Target, a PqqD family protein from Acidobacteriota (possibly one domain of it): MNSFPDEAFLAVVPFQALSSEPGEDGTVVLIRPKILSKRWTWLLRMMKKPNYRVKLDARGTAVWQACDGVRTVAEVAQVVAEAFPGEPDAIHRTALFIRELARGQFINLFHRPDPLS

Starting design, an antibody Fv with heavy chain (H:) and light chain (L:): VH: EVQLVESGGGVVQPGGSLRLSCAASGFTIRNNFMHWVRQAPGKGLEWVSVILAGTDYAYYADSVKGRFSISRDDSKNSLYLQMNSLRTEDTALYYCAKETIYLIDDDGFVQYYIDVWGQGTTVTVSS VL: QSVLTQPPSASGTPGQRVTISCSGSSSNIRGLYMNWYQQLPGTAPKLLIYSNNNRASGVPDRFSGSKSGTSASLAISGLQSEDEADYYCAARISPTELVFGGGTKLTVL

The two are predicted to dock like this:
């Protein structure tokens, strides 16, 4: 276990940036436009299937639903760890999942980029 | 041509209710953070409420929590503010505002600014 | 209301440079991005500066913004009579909360 979210990332506030739909068994499906570039977004209206549909599993759904724009990454991870007890390294893995959702532009991050100096 | 047009303001007694509407054109309201901001006569701007893009999560200034409710109707591309238990200090010009999220890096961090304001609708709460 | 503090008024003569400050120690504005709005008399506010120092579309280059530490500034060079307005700084302090400064009334003498 060589990687922990640093303290600054745990204070970041994630929030949903996309619509979602109900999936199977209480999960959600994320709806993301295939084209995110403002220059080329007009092409979306010409596509038969303009969106990726990303199915989340139960844990991913819990992470997504906890990203409410109020909870920090640490608080999201704690809520998810309580919902899925016994998962090894749950806090760290939840923080990594949040990073990946943000890089994919499924969620956005609010961070004060000028920490104490 | 992006535009916001508010309506539904009026004169009401303390304890009364009003519902403000904001019709949006030139953009999809659900894809944006939408705010209500008010300005009492001769005073500065005061944030009232936000509804988050893509979700139904809504948040409020402490001065209006429990009394006001923000919502939207995606089929009408419209934003609403239901105001209950109105008080004289709620007297103000109420603006509808569109906030744009700006991606500042590849890691998903964003910044925000209001890029479009409506002209406002006046609410007067007096005995 | 005083999370972001602005002077209540400022003044200058045509052609001069004026700065309007915005500070907020309790909000820890070091990590925040500041926006500026201009409100001409009798009109809705309009975006002037976003993300500390970017001019909105159509804003003359005599308007500039800066941020250092716990303070942000709006500078207006080559002051003109039509710049007479109220100016507000604003910041998102979280994804769910927006805060405005108290506003500065700029008078052009």
């Amino acid at each position: 276990m060589n990687s922990f979210p640093d303290e600054a990332f745990l204070a970041v506030v994630p929030f949903q940036a996309l619509s979602s739909e109900p999936g199977e068994d209480g999960t959600v499906v994320l709806i993301r436009p295939k084209i995110l570039s403002k220059r080329w977004t007009w092409l979306l209206r010409m596509m038969k299937k303009p969106n990726y549909r990303v199915k989340l599993d139960a844990r991913g759904t819990a992470v997504w639903q906890a990203c409410d724009g109020v909870r920090t990454v640490a608080e999201v991870a704690q809520v998810v760890a309580e919902a899925f007890p016994g998962e090894p390294d749950a806090i760290h893995r939840t923080a990594l999942f949040i990073r990946e959702l943000a890089r994919g532009q499924f969620i956005n991050l609010f961070h004060r980029p000028d920490p104490l100096s | 041509e992006v535009q916001l047009v508010e309506s539904g303001g009026g004169v009401v007694q303390p304890g009364g209710s009003l519902r403000l509407s904001c019709a949006a054109s030139g953009f999809t309201i659900r894809n944006n953070f939408m705010h209500w901001v008010r300005q009492a006569p001769g005073k500065g701007l005061e944030w009232v409420s936000v509804i988050l893009a893509g979700t139904d999560y809504a948040y409020y200034a402490d001065s209006v929590k429990g009394r006001f409710s923000i919502s939207r109707d995606d089929s009408k591309n419209s934003l609403y503010l239901q105001m209950n238990s109105l008080r004289t200090e709620d007297t103000a010009l109420y603006y509808c505002a569109k906030e744009t999220i700006y991606l500042i890096d590849d890691d998903g961090f964003v910044q925000y600014y209001i890029d479009v304001w409506g002209q406002g609708t006046t609410v007067t709460v007096s005995s | 209301q005083s999370v972001l503090t602005q002077p209540p008024s400022a003044s200058g003569t045509p052609g001069q440079r004026v700065t309007i400050s915005c500070s907020g120690s309790s909000s820890n504005i070091r990590g925040l991005y500041m926006n500026w709005y201009q409100q001409l008399p009798g009109t809705a506010p309009k975006l002037l500066i976003y993300s500390n120092n970017n001019r909105a579309s159509g804003v003359p280059d005599r308007f500039s913004g800066s941020k250092s530490g716990t303070s942000a500034s709006l500078a207006i060079s080559g002051l003109q009579s039509e710049d007479e307005a109220d100016y507000y700084c604003a910041a998102r302090i979280s994804p769910t909360e927006l805060v405005f400064g108290g506003g500065t009334k700029l008078t052009v003498l």

Residues are numbered sequentially along each chain. Binder residues carry the prefix H: or L:, and target residues are identified as such.

The site on the target combines two strand segments, V13 to Q16 and N108 to F110, with nearby helices and loops. Nonpolar residues such as V13, F15, L109 and F110 lie beside polar or charged ones, including Q16, Q105, R103 and R112. In the starting design, CDR-H3 runs along the N108 to F110 strand. There H:G108 and H:V110 make backbone hydrogen bonds with target L109, and H:F109 and H:Y112 pack on nonpolar residues. CDR-H2 reaches Q16, Q65, D68 and V70, while the light chain covers G69, F110 and the loop from R112 to D114.

All structures and binding outcomes described here were computed, and none has been confirmed by experiment. Each edit was made on the running best, which at first was the starting design.

## L:P95→T, CDR-L3

L:P95 packed on target V13, F15, G69 and F110. The edit put threonine in its place. Predicted binding was greatly reduced, and the running best stayed as it was. The model could not place T95 reliably, so its contacts are unknown. A likely reason is that threonine's polar hydroxyl suited these mostly nonpolar neighbors less well than proline did.

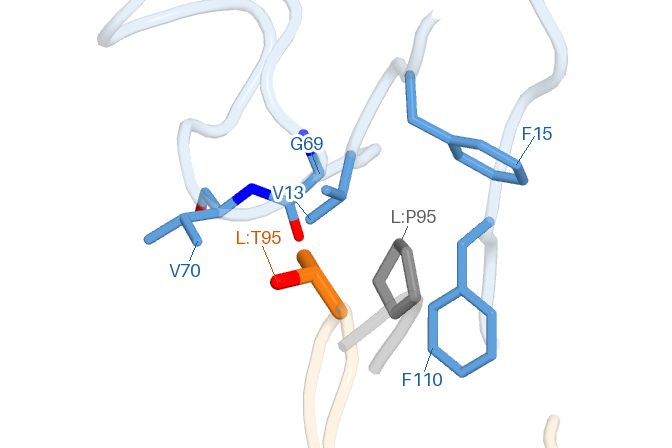
L:P95→T, laid onto the earlier design's pose, with the old side chain gray, the new one orange and target V13, F15, G69, V70 and F110 blue. Dashes in these pictures mark polar contacts in a single prediction; the text counts only contacts that most of the models share.

## H:L103→E, CDR-H3

H:L103 packed on target Q105. The edit replaced this nonpolar side chain with a negatively charged one. Predicted binding was essentially unchanged, so the edit was not carried forward. E103 held no steady contact with the target, but neighboring H:I104 packed on Q105 instead. That substitution may have offset the loss, along with the loss of contacts from H:Y112 to F110 and from L:L32 to R112.

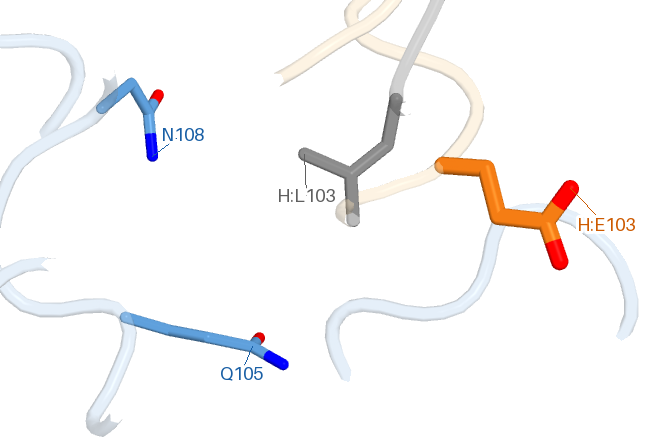
H:L103→E, shown with target Q105 and N108.

## H:G108→N, CDR-H3

H:G108 shared a backbone-to-backbone hydrogen bond with target L109. Asparagine added a polar side chain where there had been none. The design ranked lower, and the running best was kept. The position of N108 was uncertain in the model. The added bulk may have been hard to fit so close to the target strand.

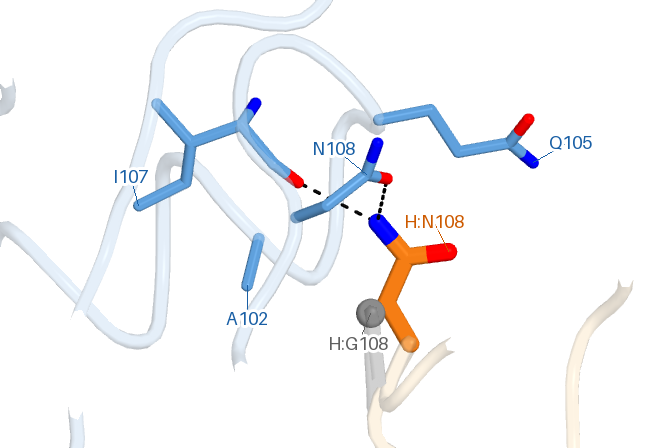
H:G108→N, shown with target A102, Q105, I107 and N108.

## H:D106→W, CDR-H3

H:D106 made only slight contact with target R103. The edit exchanged its small, acidic side chain for a large aromatic one. The design was predicted to bind much more weakly, and it was set aside. W106 had no dependable placement. Losing a negative charge near the positively charged arginine, adding bulk, or both could account for the drop.

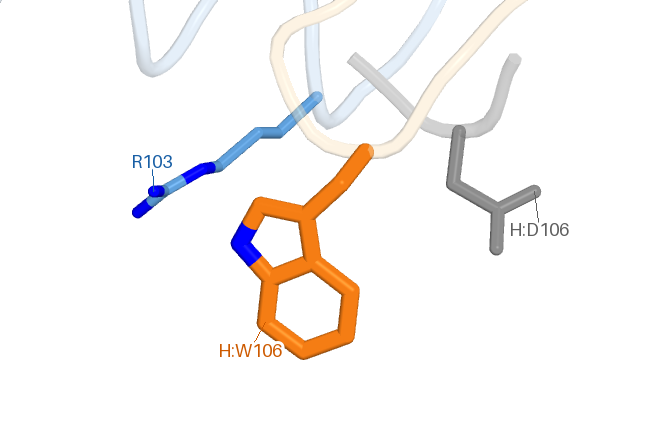
H:D106→W, shown with target R103.

## H:F109→P, CDR-H3

H:F109 packed on target V12, L109, F110 and H111. Proline kept the position nonpolar but removed the aromatic ring. The design ranked far lower, leaving the running best in place. The modelled position of P109 was not trustworthy. Proline's smaller side chain probably could not fill the space that phenylalanine had occupied.

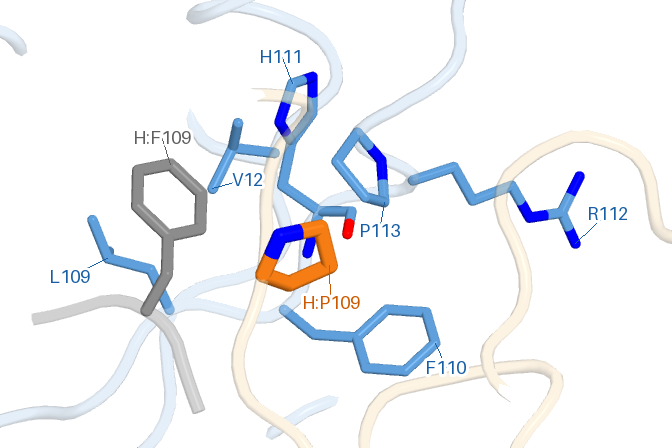
H:F109→P, laid onto the earlier design's pose, with target V12, L109, F110, H111, R112 and P113.

## H:G108→S, CDR-H3

This edit returned to H:G108, the glycine with a backbone hydrogen bond to target L109. Serine is smaller than the asparagine tried earlier, but it still adds a side chain. Predicted binding fell sharply, and the glycine was retained. S108 could not be placed with confidence. Both replacements fit the idea that this position has little room for a side chain, although size alone does not explain why the smaller one fared worse.

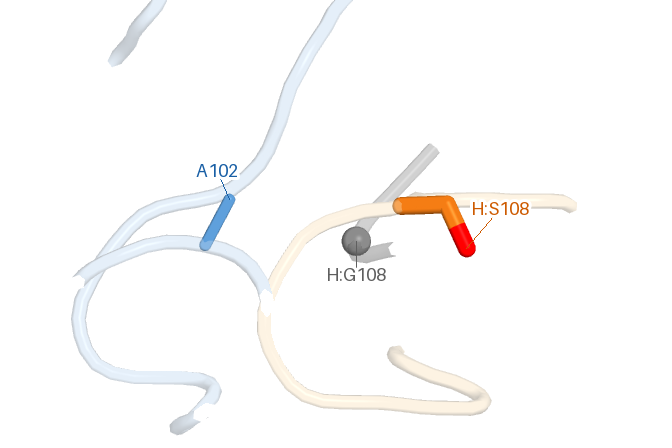
H:G108→S, laid onto the earlier design's pose, with target A102.

## H:F109→D, CDR-H3

In the running best, H:F109 still packed on target V12, L109, F110 and H111. Aspartate brought a shorter, negatively charged side chain. The design was predicted to bind far more weakly and was not adopted. No reliable contacts could be assigned to D109. A charge is poorly suited to a largely nonpolar surface, which is the likely reason.

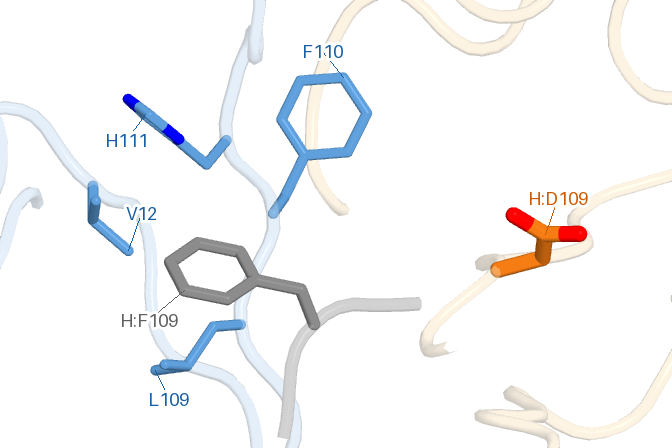
H:F109→D, laid onto the earlier design's pose, with target V12, L109, F110 and H111.

## L:L32→Q, CDR-L1

L:L32 packed on target R112. Glutamine is similar in length but polar. Predicted binding was reduced, and leucine stayed. The model left the placement of Q32 unsettled. Loss of nonpolar character may have contributed, but the contact with R112 is not a sufficient explanation: H:L103→E had lost it too, with no real change in rank.

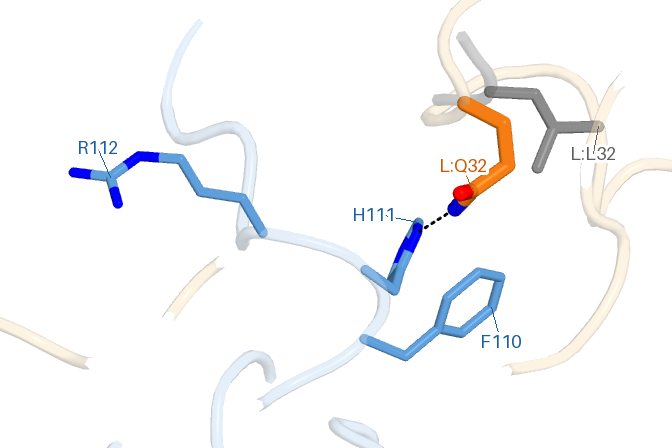
L:L32→Q, shown with target F110, H111 and R112.

## H:G54→F, CDR-H2

H:G54 made only slight contact with target L18 and S19. Phenylalanine placed a large aromatic side chain there. Predicted binding was greatly improved, and this design became the running best. F54 packed on A17, L18 and S19, probably adding nonpolar contact that glycine could not provide. The gain came despite the loss of the hydrogen bond from H:R30 to S19 and of the packing of L:L32 on R112.

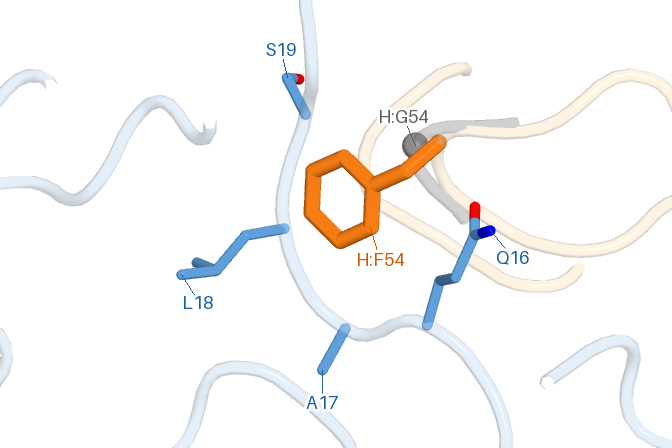
H:G54→F, shown with target Q16, A17, L18 and S19.

## H:F109→K, CDR-H3

With H:F54 now in place, H:F109 still packed on target V12, L109, F110 and H111. Lysine introduced a long, positively charged side chain. The design ranked far below the running best, which did not change. K109 had no well-supported position. As with aspartate, a charged group probably suited the nonpolar neighbors poorly.

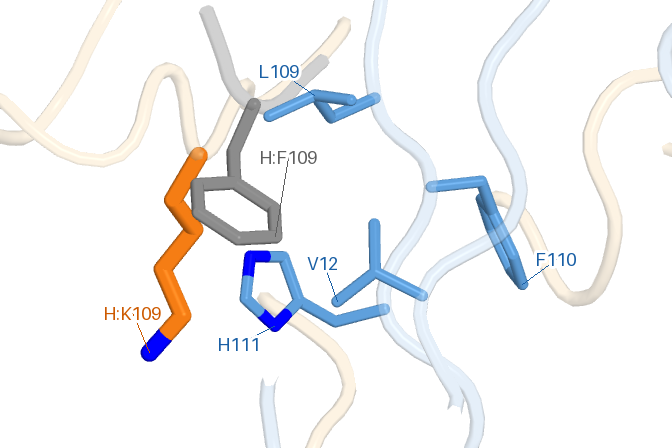
H:F109→K, shown with target V12, L109, F110 and H111.

## H:F109→V, CDR-H3

Here the same phenylalanine, with the same target contacts, was exchanged for valine, which is nonpolar but smaller and not aromatic. Predicted binding was again much reduced, and phenylalanine was kept. V109 could not be located confidently. Nonpolar character alone was apparently not enough, and the smaller size is a plausible cause.

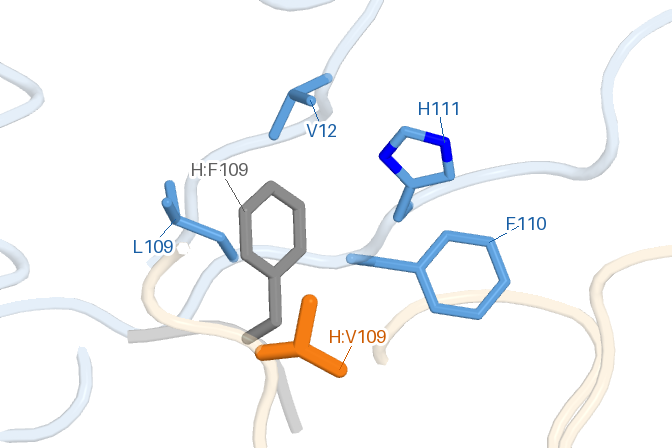
H:F109→V, shown with target V12, L109, F110 and H111.

## H:F109→W, CDR-H3

Tryptophan kept an aromatic side chain at this position but made it larger. The phenylalanine it replaced packed on target V12, L109, F110 and H111. The design ranked far lower, and the running best stood. W109 packed on the same four residues, while H:L103 lost its contact with Q105. The contacts at position 109 therefore do not explain the drop, though the extra bulk may have fitted less well.

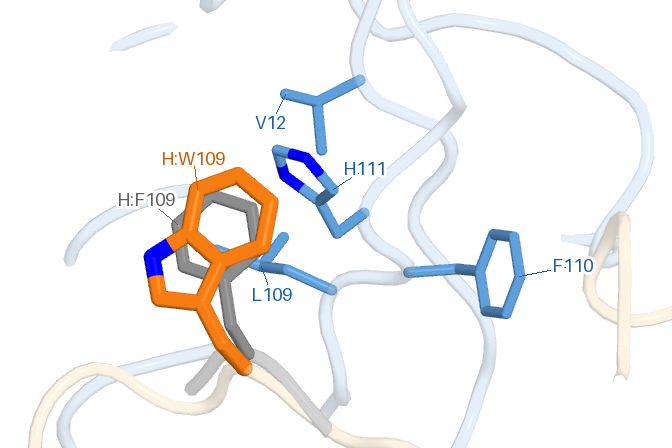
H:F109→W, shown with target V12, L109, F110 and H111.

## L:I93→L, CDR-L3

In the running best, L:I93 made only slight contact with target F110. Leucine is the same size and equally nonpolar, but branches differently. The design was predicted to bind more tightly and became the running best, now carrying H:F54 and L:L93. L93 touched F110 as lightly as before. Elsewhere, L:S27 gained packing on P115 and H:F54 lost its contact with S19. These changes give no clear reason for the improvement.

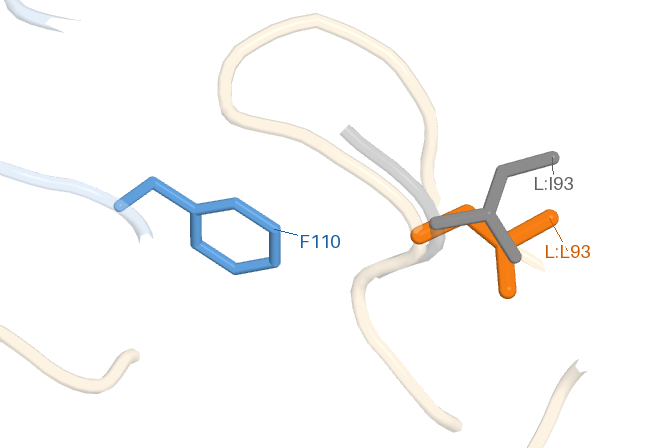
L:I93→L, shown with target F110.

## H:L103→I, CDR-H3

H:L103 packed on target Q105. Isoleucine preserved size and nonpolar character while changing the side chain's shape. Predicted binding was much reduced, so leucine remained. I103 only grazed Q105, and L:S27 no longer packed on P115. The altered shape may have mattered, but these modest losses do not account for so large a drop, especially as glutamate had been tolerated here in the starting design.

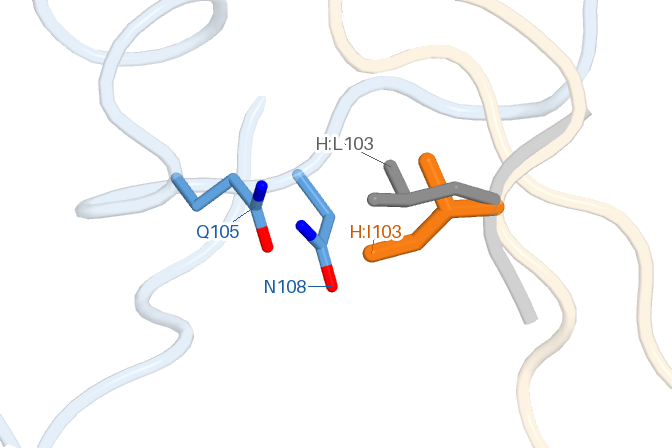
H:L103→I, shown with target Q105 and N108.

## H:Y112→F, CDR-H3

H:Y112 packed on target F15 and F110. Phenylalanine kept the aromatic ring and removed the hydroxyl. The design ranked higher and replaced the running best. F112 held both contacts, and H:F109 also gained packing on F9. Packing by H:L103 on Q105 and by L:S27 on P115 was lost. A less polar ring probably suited the two target phenylalanines better.

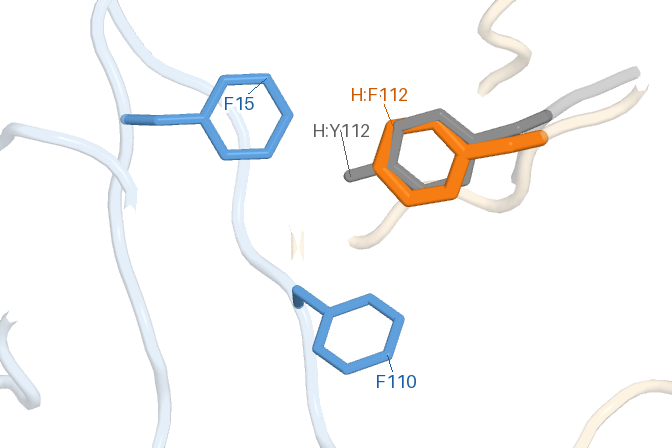
H:Y112→F, shown with target F15 and F110.

## The final design

The overall best carried H:G54→F, L:I93→L and H:Y112→F, and ranked far above the starting design in predicted binding.

Final design: VH: EVQLVESGGGVVQPGGSLRLSCAASGFTIRNNFMHWVRQAPGKGLEWVSVILAFTDYAYYADSVKGRFSISRDDSKNSLYLQMNSLRTEDTALYYCAKETIYLIDDDGFVQFYIDVWGQGTTVTVSS VL: QSVLTQPPSASGTPGQRVTISCSGSSSNIRGLYMNWYQQLPGTAPKLLIYSNNNRASGVPDRFSGSKSGTSASLAISGLQSEDEADYYCAARLSPTELVFGGGTKLTVL

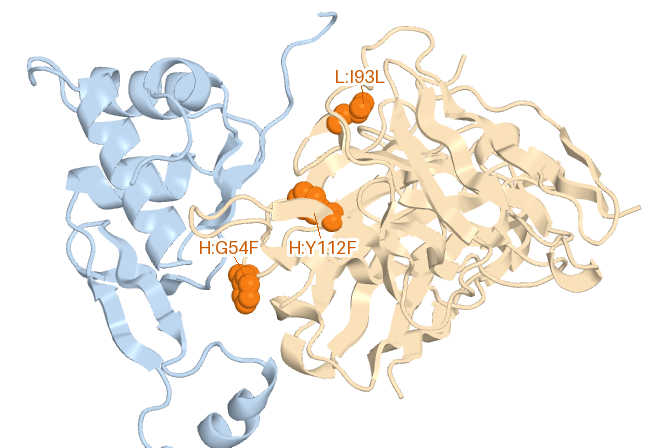
The whole final complex, with the target pale blue, the binder pale orange and the side chains that differ from the start shown as orange spheres.

## What this target wants from a binder

The predictions favor a nonpolar, aromatic center in CDR-H3. At H:109, phenylalanine is preferred: smaller, charged and larger replacements all ranked far lower. In the final model it packs on target F4, F9, V12, L109, F110 and H111. At H:112, an aromatic ring without a hydroxyl is favored against F15 and F110.

H:G108 is best left as glycine, beside its backbone hydrogen bond to L109. Replacing H:D106 with tryptophan is also disfavored, though charge and size cannot be separated there.

In CDR-H2, a large aromatic side chain at H:54 is favored against A17 and L18. Nearby, H:Y57 and H:Y59 hydrogen-bond to the backbones of Q65 and D68, respectively. Keeping these tyrosines seems sensible, although neither was tested.

On the light chain, the predictions favor proline at L:95, against V13, F15, G69 and F110, and leucine at L:93, for reasons the contacts do not show. Glutamine at L:32 is disfavored, but the contact with R112 is not essential. H:103 calls for caution: glutamate made little difference in the starting design, whereas isoleucine was costly in a later one, so no simple rule about polarity holds there.